# Binding along a strand of a cupin domain

A leucine gives this site on a Eubacteriales cupin domain its character: its backbone pairs with a strand of the binder, while its side chain offers a greasy knob among charged neighbours. The binder is a 90-residue miniprotein. All structures and binding effects here are computed rather than measured, and may be mistaken.

Target sequence: MSRFMTIKAEEIAEAFETERRQYFVGNLKRPQHIPFVKSETTEMGLTAYDKFTGEPAHRHSVAKEYAYVISGRTQYMDLDTREIYEYHAGDFFVTFPGTTYVQKAEAGTKMIFVKEPSINDKELVPMDEEAQKWMETEF

Starting binder: MSKGLVKPLKVSGIPILAVYLVENEEEAREKLRKLQKRIDVDYMVTEVNGKVYAVVYNLDEGLDAEEAEKIADEIFEGVEKEEVEEEEEE

This is the structural model for those sequences.
């Protein structure tokens, strides 16, 4: 058994040329552009937004998702309460299971995410016109 | 009939793989959970004009869309499948 497994920064950067989300750890069912560590209990990766991006409304029924913002700015709207949360470089937050939200991020935003467990439990949810307009409105 | 479905079901940047007309939301989610355990797709359950739809999306370029649709059709065997066409705008 190897004592270390390593993915160098340039390999990660190359992978981002095709997808904005890269997984380093998880119970992943899709082919990945980079090697990963298999785990059923932990999913971990990196999201990088090269342009202003809205992520459609969704929820996770089981998993908790931790996030740390490396750079940039992102906003989340809780669709049940309509509260808006803004996060910048250095911020940490958690989305708990069952929380329904829509996200947008400015160009240059990069985040580490950790989800536990690593299961496919994402459901997209309908957005009303207010939420859709908010998601599409650049900072 | 099904021509009016594209806009209400559209999620920006995410292609629709399949749409099924189901009797109720509970039935839709039960089948969609089974699907998600077999292949990595996203889904939405929504109501349009009083009818409940189970919508399957391809979120990722790495997904084999033909295989995903085949598995979805297997799980939704016997359930009415809608034809999904973009509405044309002149």
């Amino acid at each position: 058994m190897s004592r270390f497994m390593t993915i160098k920064a340039e390999e990660i950067a190359e992978a981002f040329e095709t997808e904005r989300r890269q997984y380093f750890v998880g119970n992943l069912k899709r082919p990945q552009h980079i090697p990963f560590v298999k785990s059923e209990t932990t999913e971990m990766g990196l999201t990088a937004y090269d342009k202003f991006t809205g992520e459609p409304a969704h929820r996770h029924s089981v998993a908790k998702e931790y996030a740390y913002v490396i750079s940039g700015r992102t906003q989340y709207m809780d669709l049940d309460t309509r509260e808006i949360y803004e996060y910048h470089a250095g911020d940490f937050f958690v989305t708990f299971p069952g929380t329904t939200y829509v996200q947008k991020a400015e160009a240059g935003t990069k985040m580490i995410f950790v989800k536990e467990p690593s299961i496919n439990d994402k459901e997209l949810v309908p957005m009303d016109e207010e939420a859709q307009k908010w998601m599409e409105t650049e900072f | 009939m099904s021509k009016g479905l594209v806009k209400p079901l559209k999620v920006s940047g995410i292609p629709i793989l399949a749409v099924y007309l189901v009797e109720n939301e509970e039935e839709a989610r039960e089948k969609l959970r089974k699907l998600q355990k077999r292949i990595d797709v996203d889904y939405m359950v929504t109501e349009v004009n009083g009818k409940v739809y189970a919508v399957v999306y391809n979120l990722d370029e790495g997904l084999d869309a033909e295989e995903a649709e085949k598995i979805a059709d297997e799980i939704f065997e016997g359930v009415e499948k809608e034809e999904v066409e973009e509405e044309e705008e002149e």

That leucine is target L124. Binder Y43 supplies the backbone pairing, and binder D42, M44 and Y57 gather around it. From the binder's second helix, R29 forms a salt bridge with target E123 and Q36 reaches target N120, while binder D40 and D60 pair with target R30.

## The paired strand and the helix beside it

The first variant changes Y to N at position 43, where the tyrosine lies against target E123 as well as pairing with L124. With this replacement, the binder is expected to bind less tightly than the starting design. The asparagine keeps the pairing and hydrogen bonds to the backbone of target K122, but neither it nor binder R29 rests against E123. The extra bond probably cannot repay the lost packing.

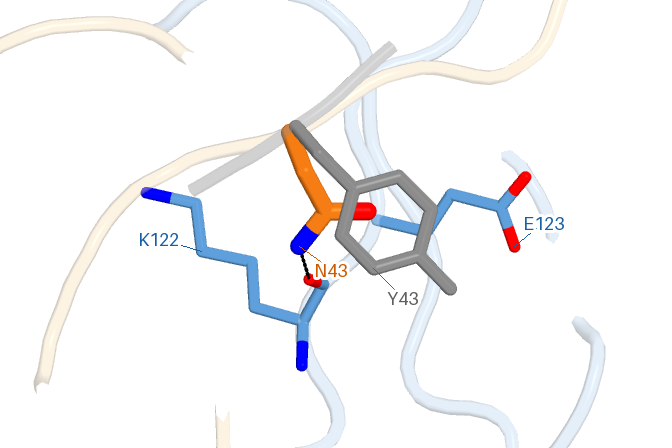
Y to N at position 43, with the old side chain gray, the new one orange, and target K122 and E123 blue. In every panel, a dashed line is a polar contact in that particular model; a bond that most other predictions lack is treated as absent in the text.

Consider R to H at position 29 with Q to R at position 36. The original arginine pairs with target E123, and the glutamine hydrogen bonds to target N120 and the K122 backbone. Predicted affinity falls sharply. No reliable binding arrangement emerges; losing the salt bridge is a plausible cause, but either replacement could be responsible.

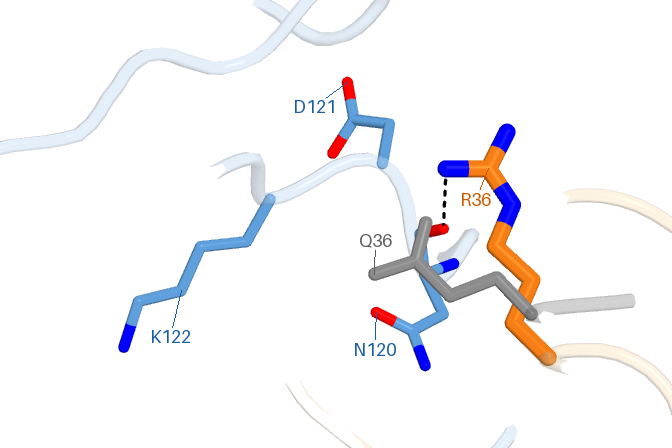
Q to R at position 36, with target N120, D121 and K122.

Next come K to D at position 37 and I to M at position 39, whose original residues only graze target K29 and N120, respectively. The result is a tighter predicted binder, and both replacements are carried forward. Binder D37 hydrogen bonds through its backbone to target K29, while M39 stays peripheral. Reversing a positive charge near target K29 and R30 may help, though the two replacements are not separated.

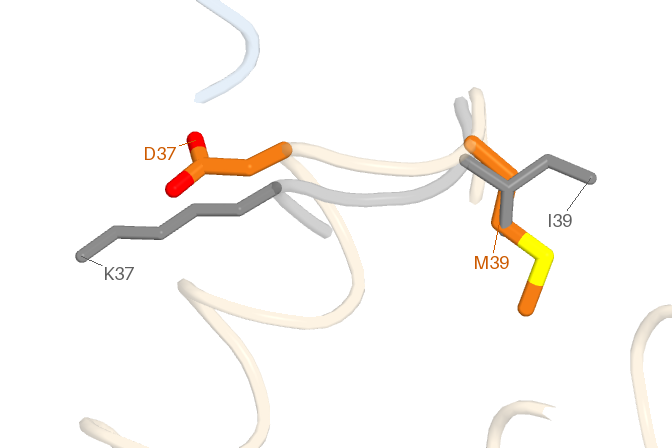
K to D at position 37 and I to M at position 39, with no target residue near enough to draw.

Q to L at position 36 removes the amide that reaches the target K122 backbone, and D to E at position 40 lengthens the acid paired with target R30. With both, the binder is expected to bind less tightly than the best design so far. The glutamate keeps the salt bridge and adds contacts with target K29, R30 and N120. The leucine stays against N120 but cannot make the bond to K122, which may outweigh those gains.

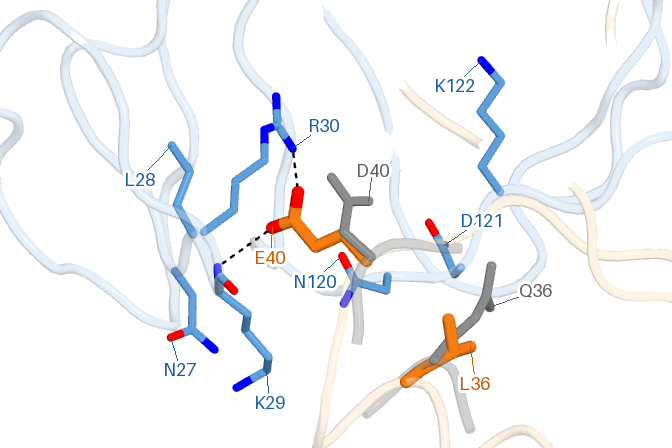
Q to L at position 36 and D to E at position 40, near target K29, R30, N120 and K122.

Take Q to Y at position 36 alone, again replacing the glutamine that touches target N120 and K122. Modelled affinity is lowered. The tyrosine leans on N120 and hydrogen bonds to target R30, giving up the K122 bond, and binder V11 leaves target P56. The ring seems too bulky to sit as the glutamine does.

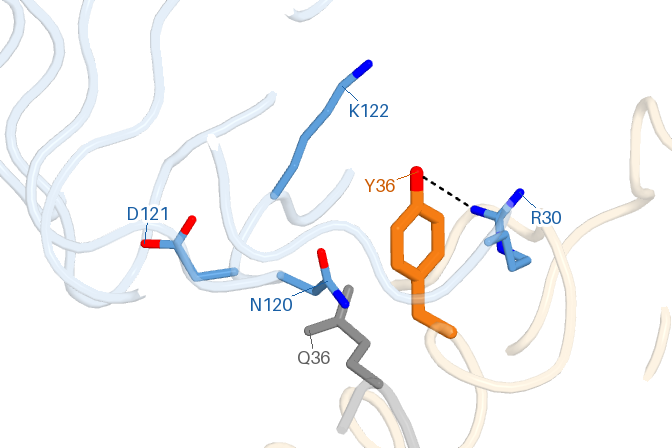
Q to Y at position 36, with target R30, N120, D121 and K122.

## Around target E123 and the hydrophobic patch

The replacement M to F at position 44 concerns the methionine lying across target L124, V125 and P126. It yields a much looser predicted binder, with no dependable placement on the target. Both residues are hydrophobic, so shape is the likely issue: a flexible, unbranched chain can follow a surface that a rigid ring cannot.

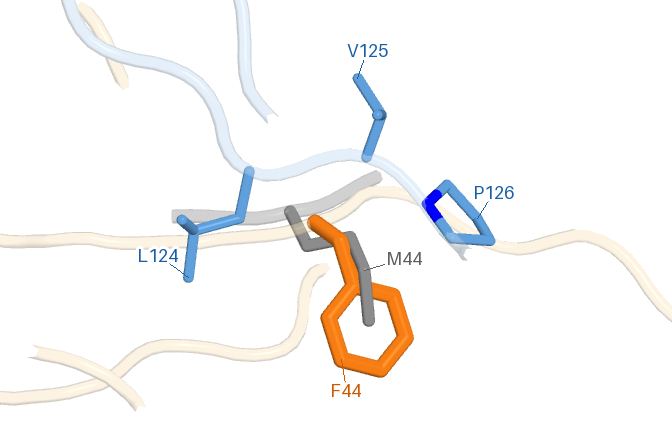
M to F at position 44, overlaid on the earlier design's pose, with target L124, V125 and P126.

R to L at position 29 removes the arginine that pairs with target E123 but also sits near the positive target R59. With leucine there, the binder is expected to bind far less tightly. The complex is no longer well defined, suggesting that the salt bridge is worth more than any relief from repulsion.

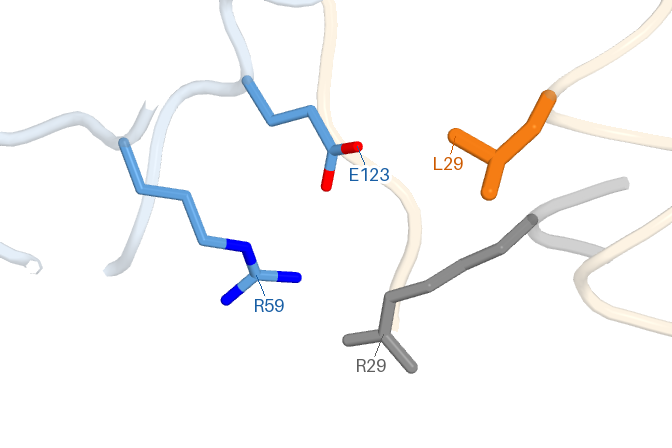
R to L at position 29, with target R59 and E123.

Now consider R to A at position 29 with R to P at position 33. Besides the partner of target E123, this removes an arginine that rests on target D121 and hydrogen bonds to the N120 backbone. Computed affinity drops steeply, and the binder's placement becomes uncertain. Proline may also distort the helix, though its share of the damage is unknown.

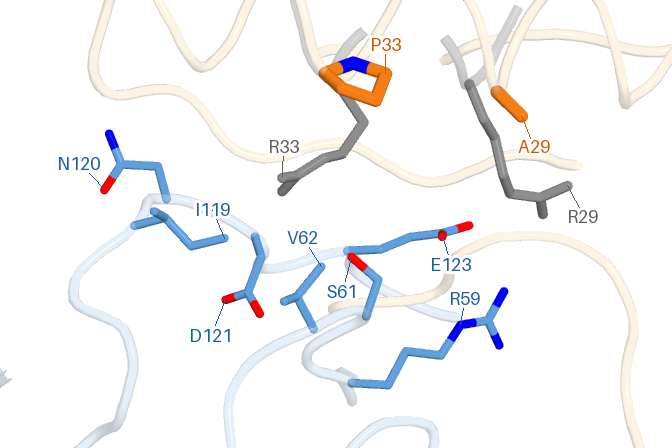
R to A at position 29 and R to P at position 33, overlaid on the earlier pose, near target R59, N120, D121 and E123.

R to M at position 29 keeps a long, flexible side chain opposite target E123, without the charge. The resulting binder is predicted to be far looser than the best design so far, and again has no trustworthy pose. Length and nonpolar surface apparently cannot stand in for the arginine's charged tip.

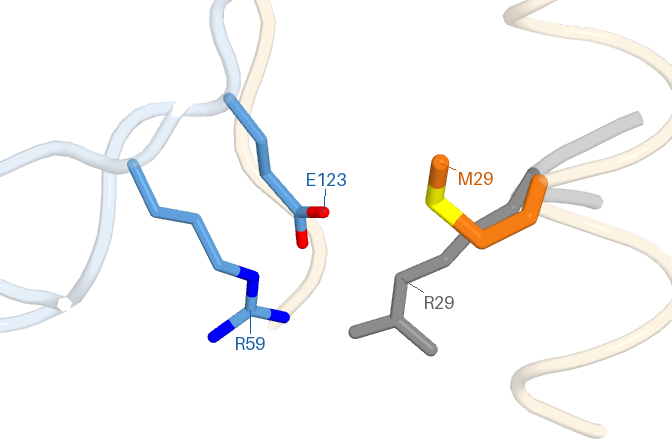
R to M at position 29, overlaid on the earlier pose, with target R59 and E123.

M to Y at position 44 alters the contact with target L124, V125 and P126, while D to Q at position 60 neutralizes a partner of target R30. With this pair, much weaker binding is expected. The model is too uncertain to read contacts from. A ring at 44 may fit poorly, as with phenylalanine, but the lost charge could contribute.

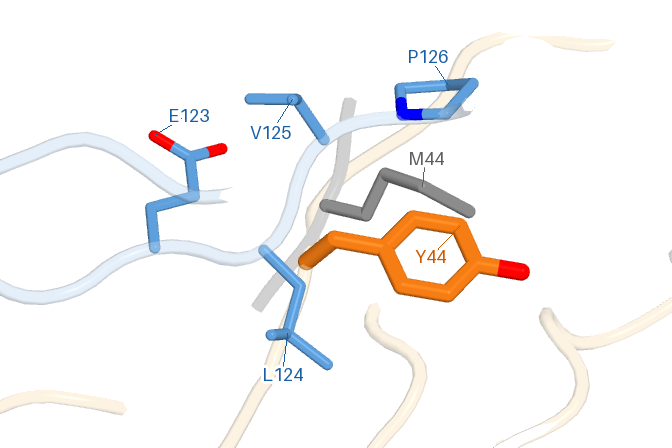
M to Y at position 44, with target E123, L124, V125 and P126.

Take V to M at position 11 with V to K at position 45. The first valine sits against target P56, and the second only brushes target E123. Predicted affinity is greatly lowered, and no convincing complex forms. Crowding at P56 or loss of a good strand-forming valine might be responsible, but there are no contacts to decide between them.

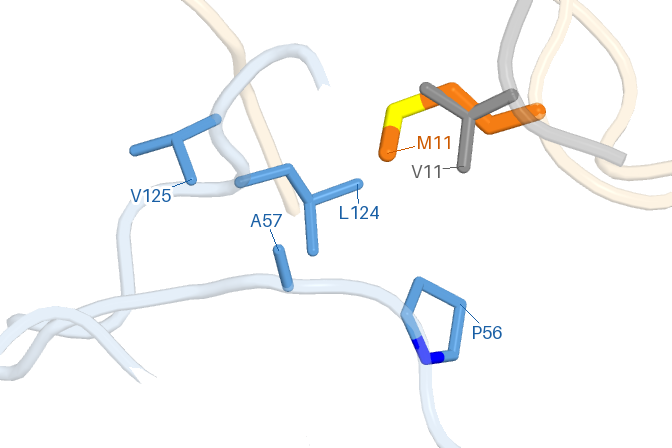
V to M at position 11, with target P56, A57, L124 and V125.

## Around target K122 and N120

The next variant carries D to F at position 42, where the aspartate touches target K122 and L124 and forms a salt bridge with the lysine. It is a looser binder in the prediction. The ring lies against both residues but cannot pair with the charge, so an acid probably suits this spot better than extra hydrophobic surface.

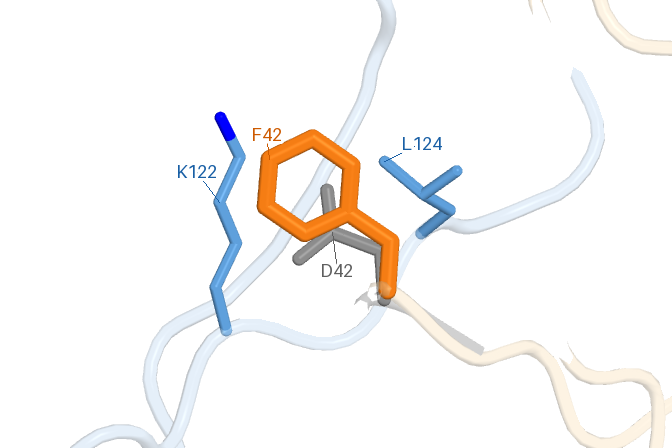
D to F at position 42, with target K122 and L124.

R to N at position 33 and Q to N at position 36 shorten helix side chains that between them touch target N120, D121 and K122. With these replacements, the binder is expected to bind far less tightly. Binder N33 makes no lasting contact, and N36 bonds to the backbone of target N120 instead of K122. Lost reach is a likely explanation, although it cannot be assigned to one position.

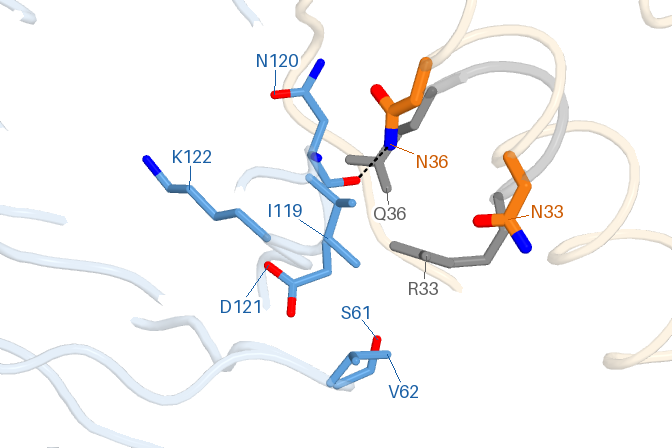
R to N at position 33 and Q to N at position 36, near target N120, D121 and K122.

Consider I to Y at position 14, in a binder loop where the isoleucine only skims target P56 and L124. Predicted affinity is raised, and this becomes the best design so far. The tyrosine settles against both residues and hydrogen bonds to target K122. It seems well matched to a mixed surface, offering a ring to the proline and leucine and a hydroxyl to the lysine.

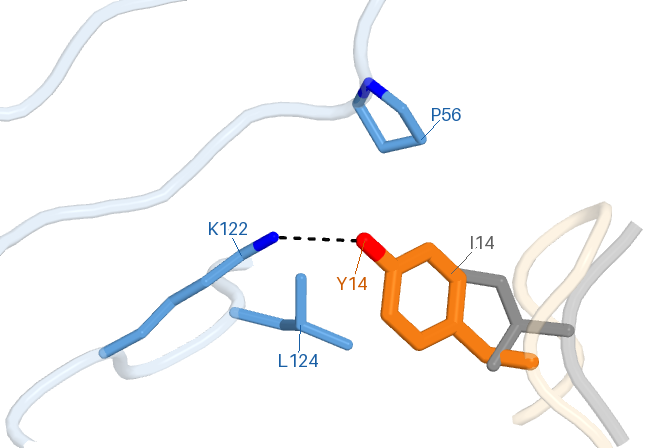
I to Y at position 14, with target P56, K122 and L124.

Next are Q to T at position 36 and L to E at position 59. The glutamine touches target N120 and the K122 backbone, while the leucine has no consistent partner. The result is a tighter predicted binder, and both replacements are kept.

Binder T36 nestles against N120 and bonds to it through its own backbone, without the K122 bond. Binder E59 forms salt bridges with target R20, R21 and K122, and its backbone bonds to target R30. There are costs: target E55 is close by, and binder D40 and D42 lose their salt bridges. An acid in this basic cluster is an attractive explanation, but the gain belongs to the pair.

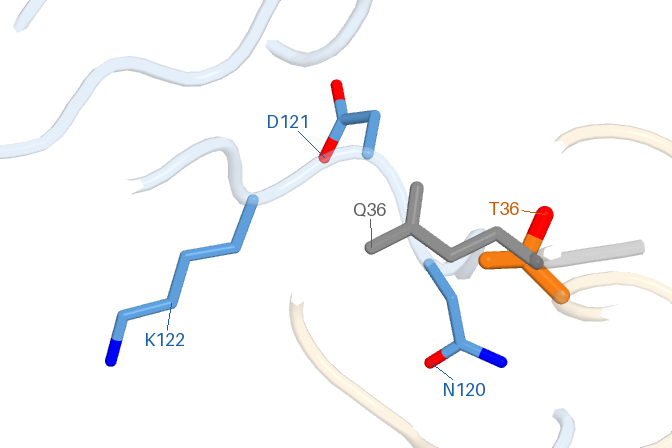
Q to T at position 36, with target N120, D121 and K122.

## The flanks at target P56 and R30

V to L at position 11 enlarges a residue resting on target P56 and L124, and D to Y at position 42 replaces the acid against target K122. With both, the binder is expected to bind less tightly. The tyrosine covers K122 and L124, but the leucine merely grazes target M127 and Q132, and binder Y14 no longer presses on K122. The larger side chains may disturb an already close fit.

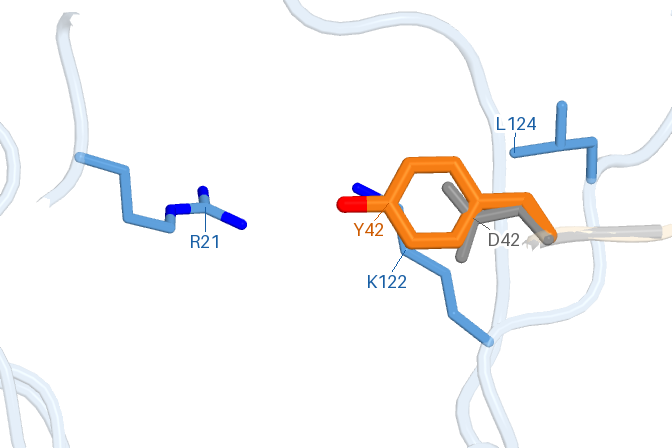
D to Y at position 42, with target R21, K122 and L124.

Consider T to Y at position 36 with R to W at position 38. The threonine sits on target N120, and the arginine hardly reaches target K29. Modelled affinity falls a long way. The tyrosine engages target R30, the tryptophan makes little contact, and the binder shifts, pulling its V11 from target P56 and its Y14 from target K122. Bulk on the helix plausibly levers that loop out of place.

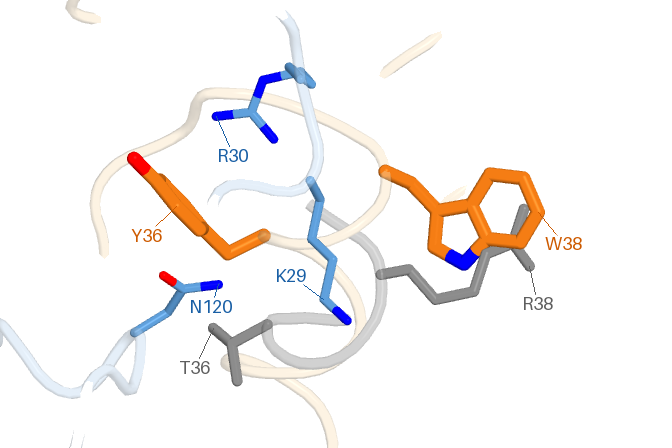
T to Y at position 36 and R to W at position 38, with target K29, R30 and N120.

Another variant combines E to L at position 25, which has no regular target contact, with T to R at position 36, against target N120. It is predicted to be a far looser binder. The new arginine brings its charge near target R30 and the binder moves, regaining salt bridges at D40 and D42 but losing hydrogen bonds from M39 and D40. Size and repulsion at 36 are likely causes, though position 25 may contribute.

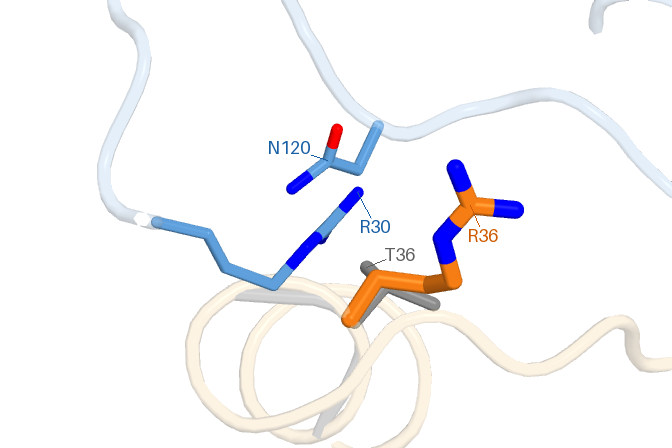
T to R at position 36, with the old binder overlaid on the new pose, beside target R30 and N120.

Y to D at position 14 exchanges the ring touching target P56, K122 and L124 for a short acid. With it, the binder is expected to bind less tightly. The aspartate finds no stable partner, and binder V11 loses P56. Together with the isoleucine's marginal contact, this suggests that the position needs reach and packing surface, which a negative charge does not replace.

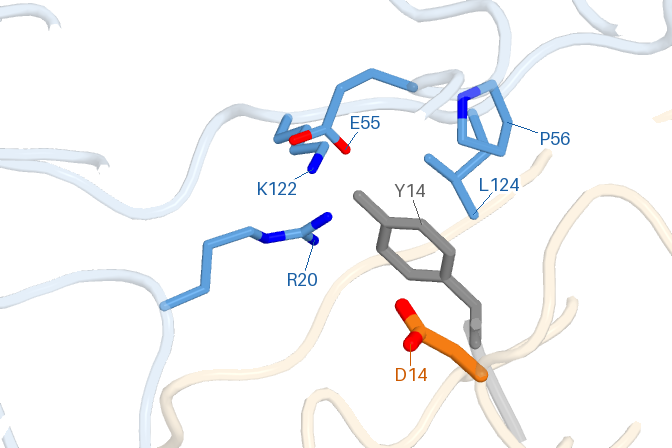
Y to D at position 14, with target R20, E55, P56, K122 and L124.

## The interface as a whole

The best design overall carries I to Y at position 14, Q to T at 36, K to D at 37, I to M at 39 and L to E at 59. It is predicted to bind far more tightly than the starting design, with a confidently modelled interface.

Final binder: MSKGLVKPLKVSGYPILAVYLVENEEEAREKLRKLTDRMDVDYMVTEVNGKVYAVVYNEDEGLDAEEAEKIADEIFEGVEKEEVEEEEEE

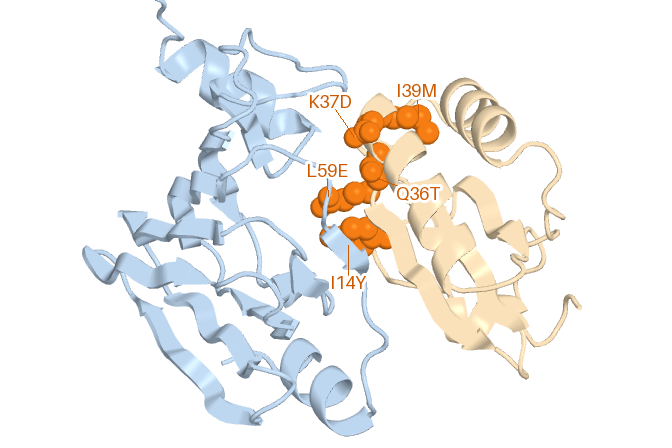
The final complex, with the target pale blue, the binder pale orange, and side chains that differ from the start as orange spheres.

The predictions favor a binder that pairs a strand with target L124, with tyrosine at position 43 against target E123 and a flexible methionine at 44 across target L124 to P126. They favor arginine at 29 for the salt bridge to E123, and tyrosine at 14 spanning target P56, K122 and L124, the only gain traced to a single replacement.

Toward the target's basic residues, they favor acids: aspartate retained at binder positions 40, 42 and 60, with aspartate at 37 and glutamate at 59. Except at 42, that evidence comes from paired replacements, as does the case for valine at 11, arginine at 33 and a compact threonine at 36 against target N120.

They disfavor removing the positive charge at binder position 29, placing rings at 42 or 44, putting tyrosine or arginine at 36, and trading the tyrosines at 14 or 43 for short polar side chains.